# Mutating a helical minibinder against a ferritin/DPS domain-containing protein

The starting design was a 74-residue helical minibinder, set against a largely helical patch on a ferritin/DPS domain-containing protein.

Target sequence: MVSNSASGRRKKEVIMATPAINIGIEENARVEIADGVSRVLADSYSLYLKTHNFHWNVTGPMFNSLHNMFEEQYTELATAVDDIAERIRALGARAPGSYSEYAKLTSIPEESSTPDAQEMIRQLVTGHEIVARTAREVFATADEAHDEPTADLLTERMQLHEKTAWMLRSMLE

Starting design: MSVFLKVFAGEISPEEQRRELLAFFERNRPEFEANPGLAEEFFEYYYKFIERQDPERAREFARLYRAAYREFLS

The predicted pose of the binder on its target:
Amino acid sequence: MVSNSASGRRKKEVIMATPAINIGIEENARVEIADGVSRVLADSYSLYLKTHNFHWNVTGPMFNSLHNMFEEQYTELATAVDDIAERIRALGARAPGSYSEYAKLTSIPEESSTPDAQEMIRQLVTGHEIVARTAREVFATADEAHDEPTADLLTERMQLHEKTAWMLRSMLE
Amino acid sequence: MSVFLKVFAGEISPEEQRRELLAFFERNRPEFEANPGLAEEFFEYYYKFIERQDPERAREFARLYRAAYREFLS
Repeated sequence: MVSNSASGRRKKEVIMATPAINIGIEENARVEIADGVSRVLADSYSLYLKTHNFHWNVTGPMFNSLHNMFEEQYTELATAVDDIAERIRALGARAPGSYSEYAKLTSIPEESSTPDAQEMIRQLVTGHEIVARTAREVFATADEAHDEPTADLLTERMQLHEKTAWMLRSMLE
Repeated sequence: MSVFLKVFAGEISPEEQRRELLAFFERNRPEFEANPGLAEEFFEYYYKFIERQDPERAREFARLYRAAYREFLS
């Protein structure tokens, strides 16, 4: 649709190079859902970076096991961010793909120093919980609009993050 | 330090490990009773990282984990 909605719009300006998305979800709902999923993407990418950082930098007697555990976790996140970004694209929106965009969208704090192993685990518990909460908030938007594919994706993310947080939390006490 | 971190570090006796694993199940009794498969999920999650580090320690962890779980259920 050409921008101004309410007038003698020039006919030539409505010729489109790409067909409009027609998947049974209204454009305003698709925009709102995509904005929410973009926050999940930013959180997920931020958690990916933090987990990768800790994989490189963990020390102490638990080094080997934590090094491998963090690797498995960031590897899973690498796959997940692709699925999340592709859902944004399927809804007709641009997926955010830059550090500055993620910094504005994410609720996960960055770590620029080297905490000890237990603090690393504590920060990852928090990070997984943040992603789960963000996914839960966005789920309501997707569910209301009958966007079942997005709702299913977010449910899978909530389940994974809640379980991972529980496994990590159990390592603290 | 939790029992799982002590096992990762290799800094726990078999007797202490079994006792602390039982305590872990008891602290989380409502969750383990509500979900019969949960104990296996926790086991599989930690076992693979212990095994990559030290297969003998992983076998000991597996034996003690199962023993503690059986006691928890009794």

The binder's first helix laid Leu5 and Phe8 against a hydrophobic surface that included target Met62 and Met171. Its third helix ran from target Trp166 past Met167 and Met69 to Ser65, with binder Glu41 and Lys48 forming salt bridges to target Lys163 and Glu72, respectively.

All structures and outcomes here came from computational prediction, and none was tested experimentally. Each round mutated the binder's parent sequence, meaning the best design up to that point.

## Round 1: Tyr46Phe

Predicted binding for Tyr46Phe came out stronger than for the parent sequence. In helix 3, the tyrosine had hydrogen-bonded to the backbone of target Met167 and touched Met171. Phenylalanine gave up that bond but contacted target Met69, Met167 and Met171, suggesting that a plain ring suited these methionines better than one carrying a hydroxyl. The mutation was kept.

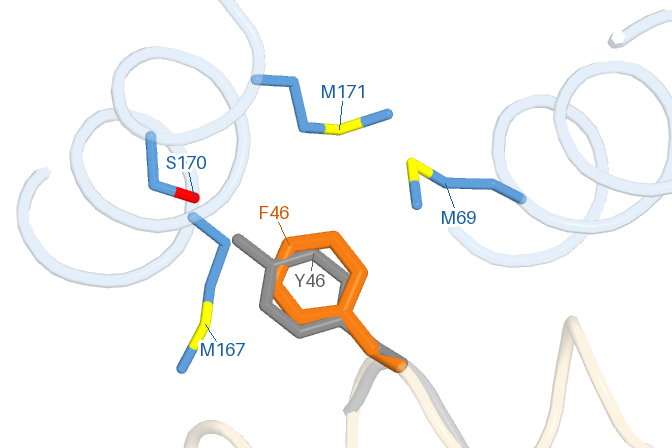
Tyr46Phe beside target Met69, Met167, Ser170 and Met171, with the old side chain gray, the new one orange and target residues blue. Throughout, dashed lines are the polar contacts of just the one model drawn; a bond that most other predictions lack is treated as absent in the text.

## Round 2: Phe8Tyr

According to the model, Phe8Tyr likely weakened binding a great deal. Both rings reached from helix 1 to target Met62, Ser65, Leu66, Met69 and Met171, so the contacts alone did not explain the drop. Possibly the hydroxyl was costly to bury in such a greasy pocket. Phe8 stayed.

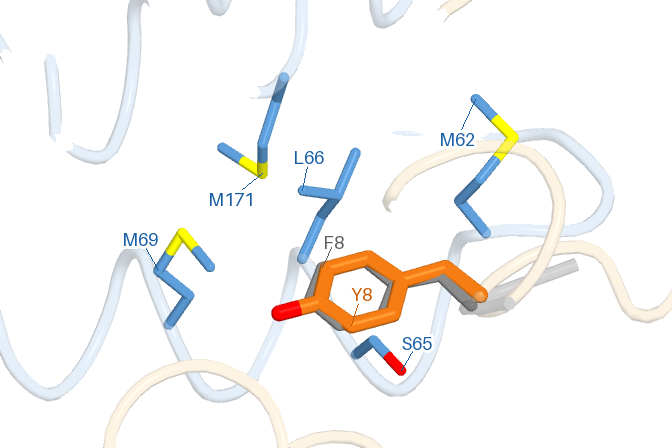
Phe8Tyr among target Met62, Ser65, Leu66, Met69 and Met171.

## Round 3: Lys48Tyr and Phe49Pro

If tested, Lys48Tyr with Phe49Pro would be expected to trail the parent sequence. Tyr48 lost the salt bridge to target Glu72 and found no lasting partner. Pro49 touched target Ser65 and Met69, with a backbone hydrogen bond to Asn68, but lacked the phenylalanine's contact with Glu72. Proline also tends to disrupt helices, and both mutations sat in helix 3. Either could have been responsible, and neither was kept.

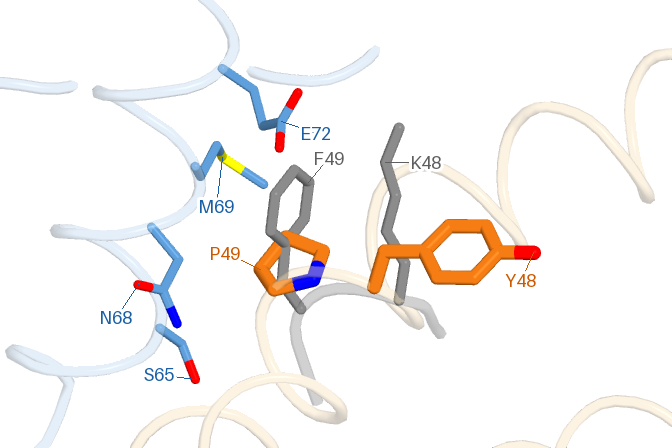
Lys48Tyr and Phe49Pro near target Ser65, Asn68, Met69 and Glu72.

## Round 4: Phe8Leu and Lys48Arg

With Phe8Leu and Lys48Arg, modelled binding looked far weaker than for the parent sequence. Arg48 preserved the salt bridge to target Glu72, whereas Leu8 retained only target Ser65, losing Leu66 and the surrounding methionines. That made the leucine the likelier cause, though this round could not separate the mutations. Both were discarded.

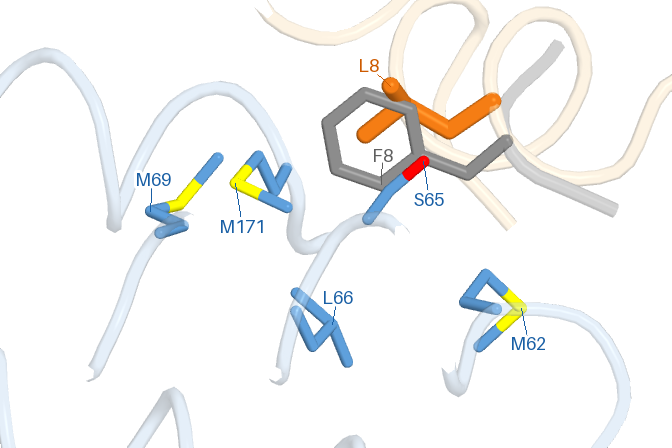
Phe8Leu with target Met62, Ser65, Leu66, Met69 and Met171.

## Round 5: Leu38Phe

The model indicated that Leu38Phe probably reduced binding sharply. Either side chain in this helix 3 position touched target Trp166. Elsewhere, some contacts appeared, but binder Glu31 lost target Trp166, Ala9 lost target Met62, and Gln53 lost its hydrogen bond to target Ser65. The bulkier ring may have shifted how the binder sat. Leu38 stayed.

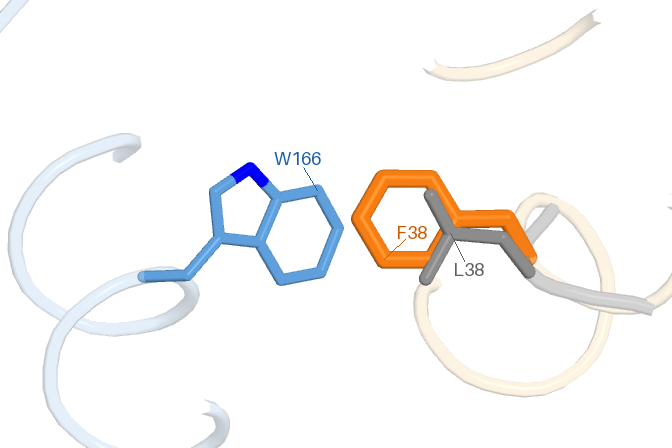
Leu38Phe next to target Trp166.

## Round 6: Phe42Val

In a test, Phe42Val would be predicted to beat the parent sequence. Valine kept the phenylalanine's contacts from helix 3 to target Trp166 and Met167, while binder Phe24 took over from Glu31 as a partner of that tryptophan. The smaller side chain perhaps let the helices settle more comfortably around it. Val42 joined Phe46 in the parent sequence.

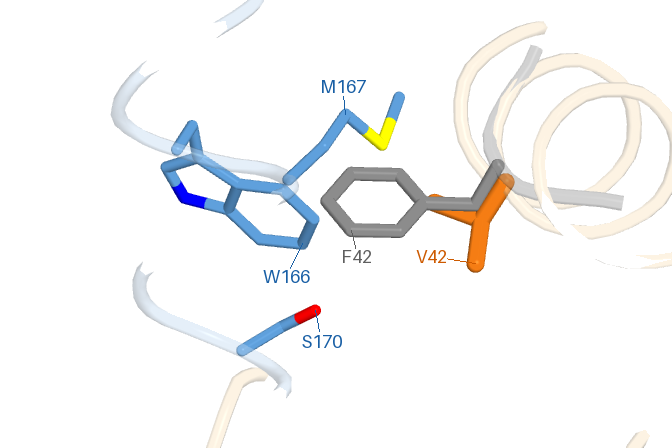
Phe42Val beside target Trp166, Met167 and Ser170.

## Round 7: Phe8Leu

Computed binding for Phe8Leu alone appeared much weaker than for the parent sequence. Leucine again reached only target Ser65, and binder Phe46 lost target Met69 and Met167. The leucine was therefore enough to cause a large predicted drop without Lys48Arg. Together with the tyrosine result, this suggested a pocket needing a full-sized, nonpolar ring. Phe8 was retained.

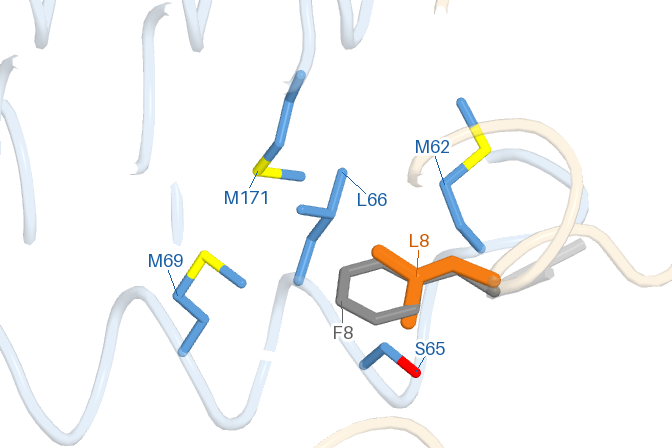
Phe8Leu among target Met62, Ser65, Leu66, Met69 and Met171.

## Round 8: Glu20Asp and Tyr45Phe

Going by the model, Glu20Asp with Tyr45Phe likely improved binding. Position 20, in helix 2, had no persistent target contact with either residue. In helix 3, Phe45 gave up the tyrosine's hydrogen bond to target Gln73 but stayed against Met69 and Met167, both of which binder Phe46 lost. Binder Asn28 gained a hydrogen bond to target Glu173. A less polar ring among methionines was a plausible explanation, but neither mutation was tried alone. Both were carried forward.

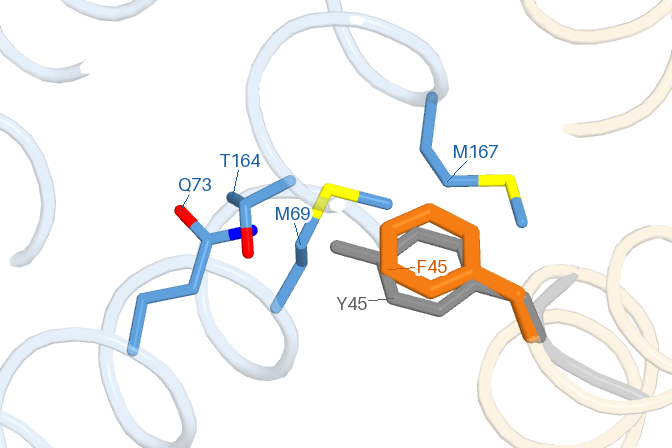
Tyr45Phe near target Met69, Gln73, Thr164 and Met167.

## Round 9: Arg27Lys

Put to a test, Arg27Lys would be expected to roughly match the parent sequence. The arginine in helix 2 had formed a salt bridge with target Glu173. Lysine did not sustain it, and binder Asn28 lost its bond to the same glutamate, so these polar links seemed to contribute little. Arg27 stayed.

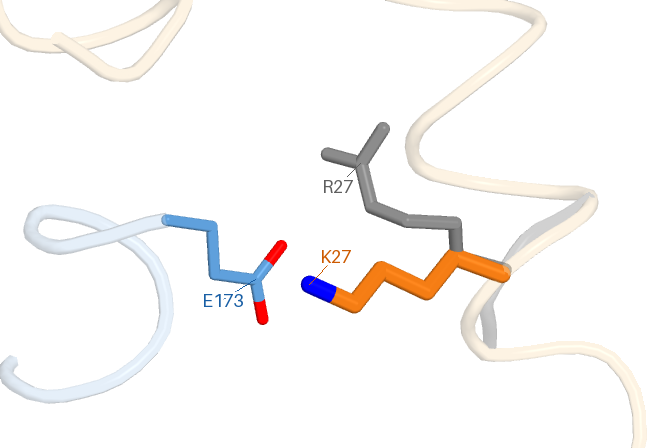
Arg27Lys near target Glu173.

## Round 10: Glu41Arg and Phe49His

Predicted binding for Glu41Arg with Phe49His fell below that of the parent sequence. Arg41 lost the salt bridge to target Lys163, bringing a like charge to that area, and only grazed Met167. His49 kept target Ser65 and Met69 and gained a hydrogen bond to Glu72, but lost Asn68. Charge repulsion or the more polar ring could each have hurt. Neither mutation was kept.

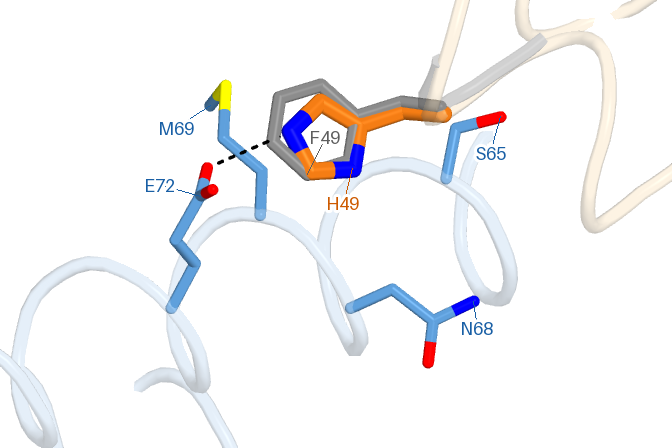
Phe49His with target Ser65, Asn68, Met69 and Glu72.

## Round 11: Glu41Ala

The model suggested that Glu41Ala made little difference to binding. Alanine also removed the salt bridge to target Lys163 and just brushed Met167. Losing that bridge was thus probably not enough to explain the previous round, leaving the arginine itself, the histidine or both as candidates. Glu41 remained.

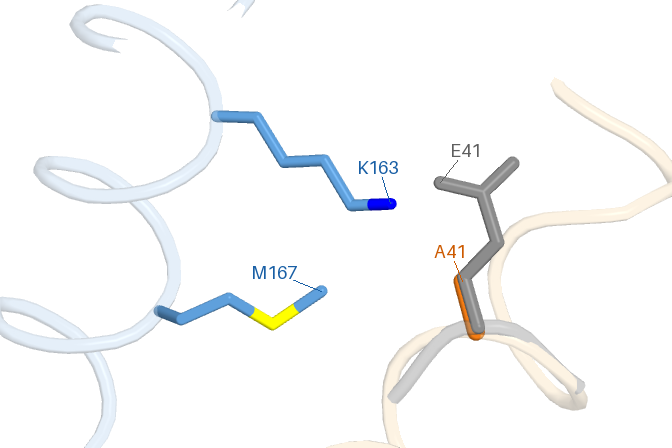
Glu41Ala near target Lys163 and Met167.

## Round 12: Ser13Glu

If tested, Ser13Glu should come out about even with the parent sequence, by prediction. Neither residue engaged the target from the loop after helix 1, so the added charge presumably had little to act on. The mutation was not adopted.

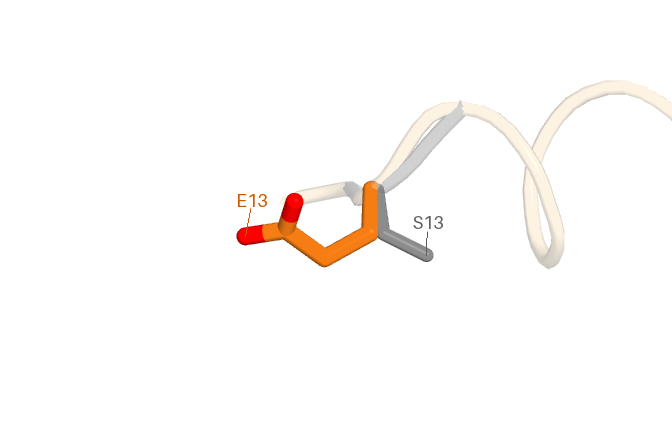
Ser13Glu, with no target residue close enough to draw.

## Round 13: Gln17Met

Modelled binding for Gln17Met seemed on a par with the parent sequence. This helix 2 position made no lasting target contact before or after, so the more hydrophobic side chain apparently had no target surface to cover. Gln17 stayed.

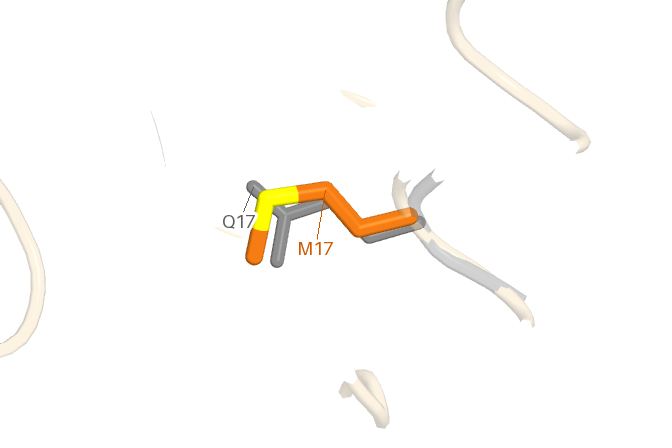
Gln17Met, with no target residue within drawing range.

## Round 14: Pro30Ala

By the model's account, Pro30Ala likely left binding about unchanged. Neither residue, in helix 2, held a target contact. Binder Phe32 picked up target Trp166 while Phe49 lost its packing against target Ser65, with no evident net benefit. Pro30 was retained.

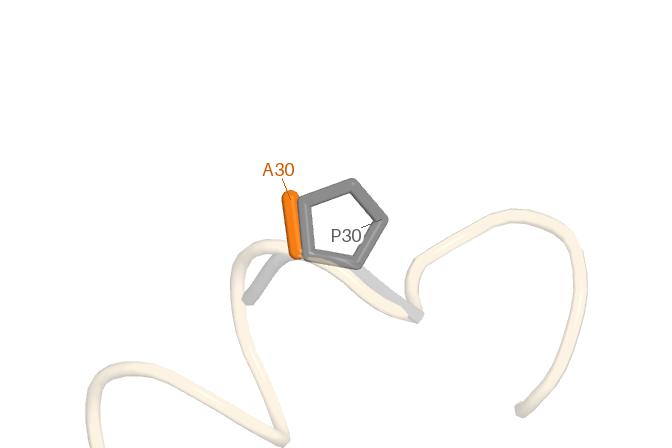
Pro30Ala, with no target residue near enough to show.

## Round 15: Leu64Asn

Tested against the parent sequence, Leu64Asn would be predicted to finish about level. Binder position 64 lay in helix 4, off the interface with either residue. Binder Phe49 again lost its packing against target Ser65, seemingly at little cost. The mutation was left out.

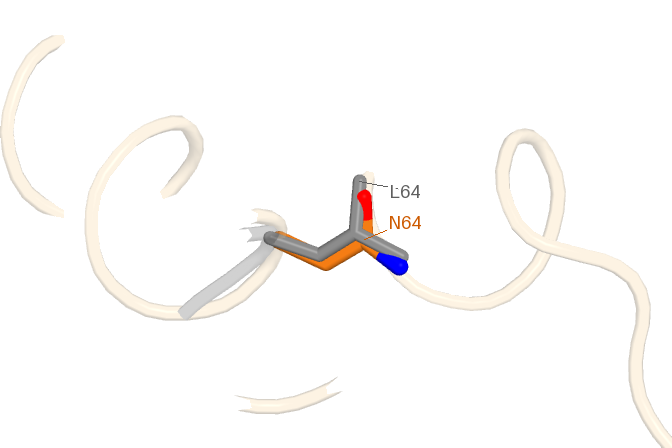
Binder Leu64Asn, with no target residue close enough to appear.

## The resulting design

The best design came from round 8 and carried Glu20Asp, Phe42Val, Tyr45Phe and Tyr46Phe. It was predicted to bind far better than the starting design, and its interface was modelled with confidence.

Final sequence: MSVFLKVFAGEISPEEQRRDLLAFFERNRPEFEANPGLAEEVFEFFYKFIERQDPERAREFARLYRAAYREFLS

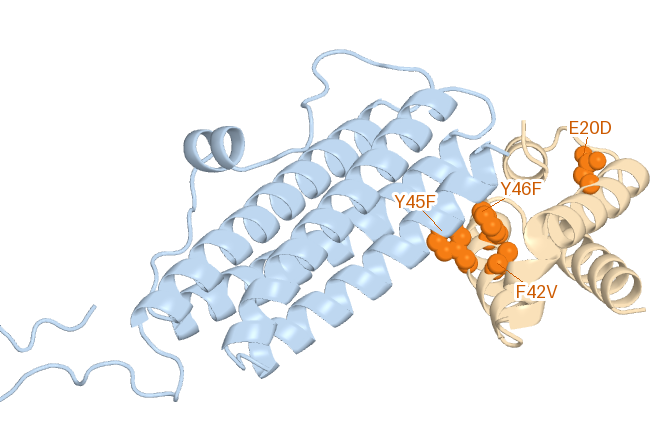
The final complex, with the target pale blue, the binder pale orange and side chains that differ from the start as orange spheres.

## What this target wants from a binder

The predictions favored nonpolar coverage of target Met62, Met69, Met167, Met171 and Trp166. Binder position 8 did best as phenylalanine, with both tyrosine and leucine far behind. Phenylalanine was also preferred over tyrosine at 46, and possibly at 45, where it arrived with another mutation. Beside target Trp166, aliphatic residues did better than phenylalanine: leucine at binder position 38 and valine at 42.

Binder Leu5 and Phe49 also made broad contacts. Leu5 was never varied, and proline or histidine at 49 appeared only in double mutants with weaker predicted binding, so keeping both residues would be the cautious choice. The salt bridges from binder positions 27 and 41 looked dispensable individually, and the mutations at 13, 17, 30 and 64 mattered little. Overall, the predictions argued against hydroxyl-bearing rings among the target's methionines, a smaller side chain at binder position 8, and extra bulk at 38 or 42.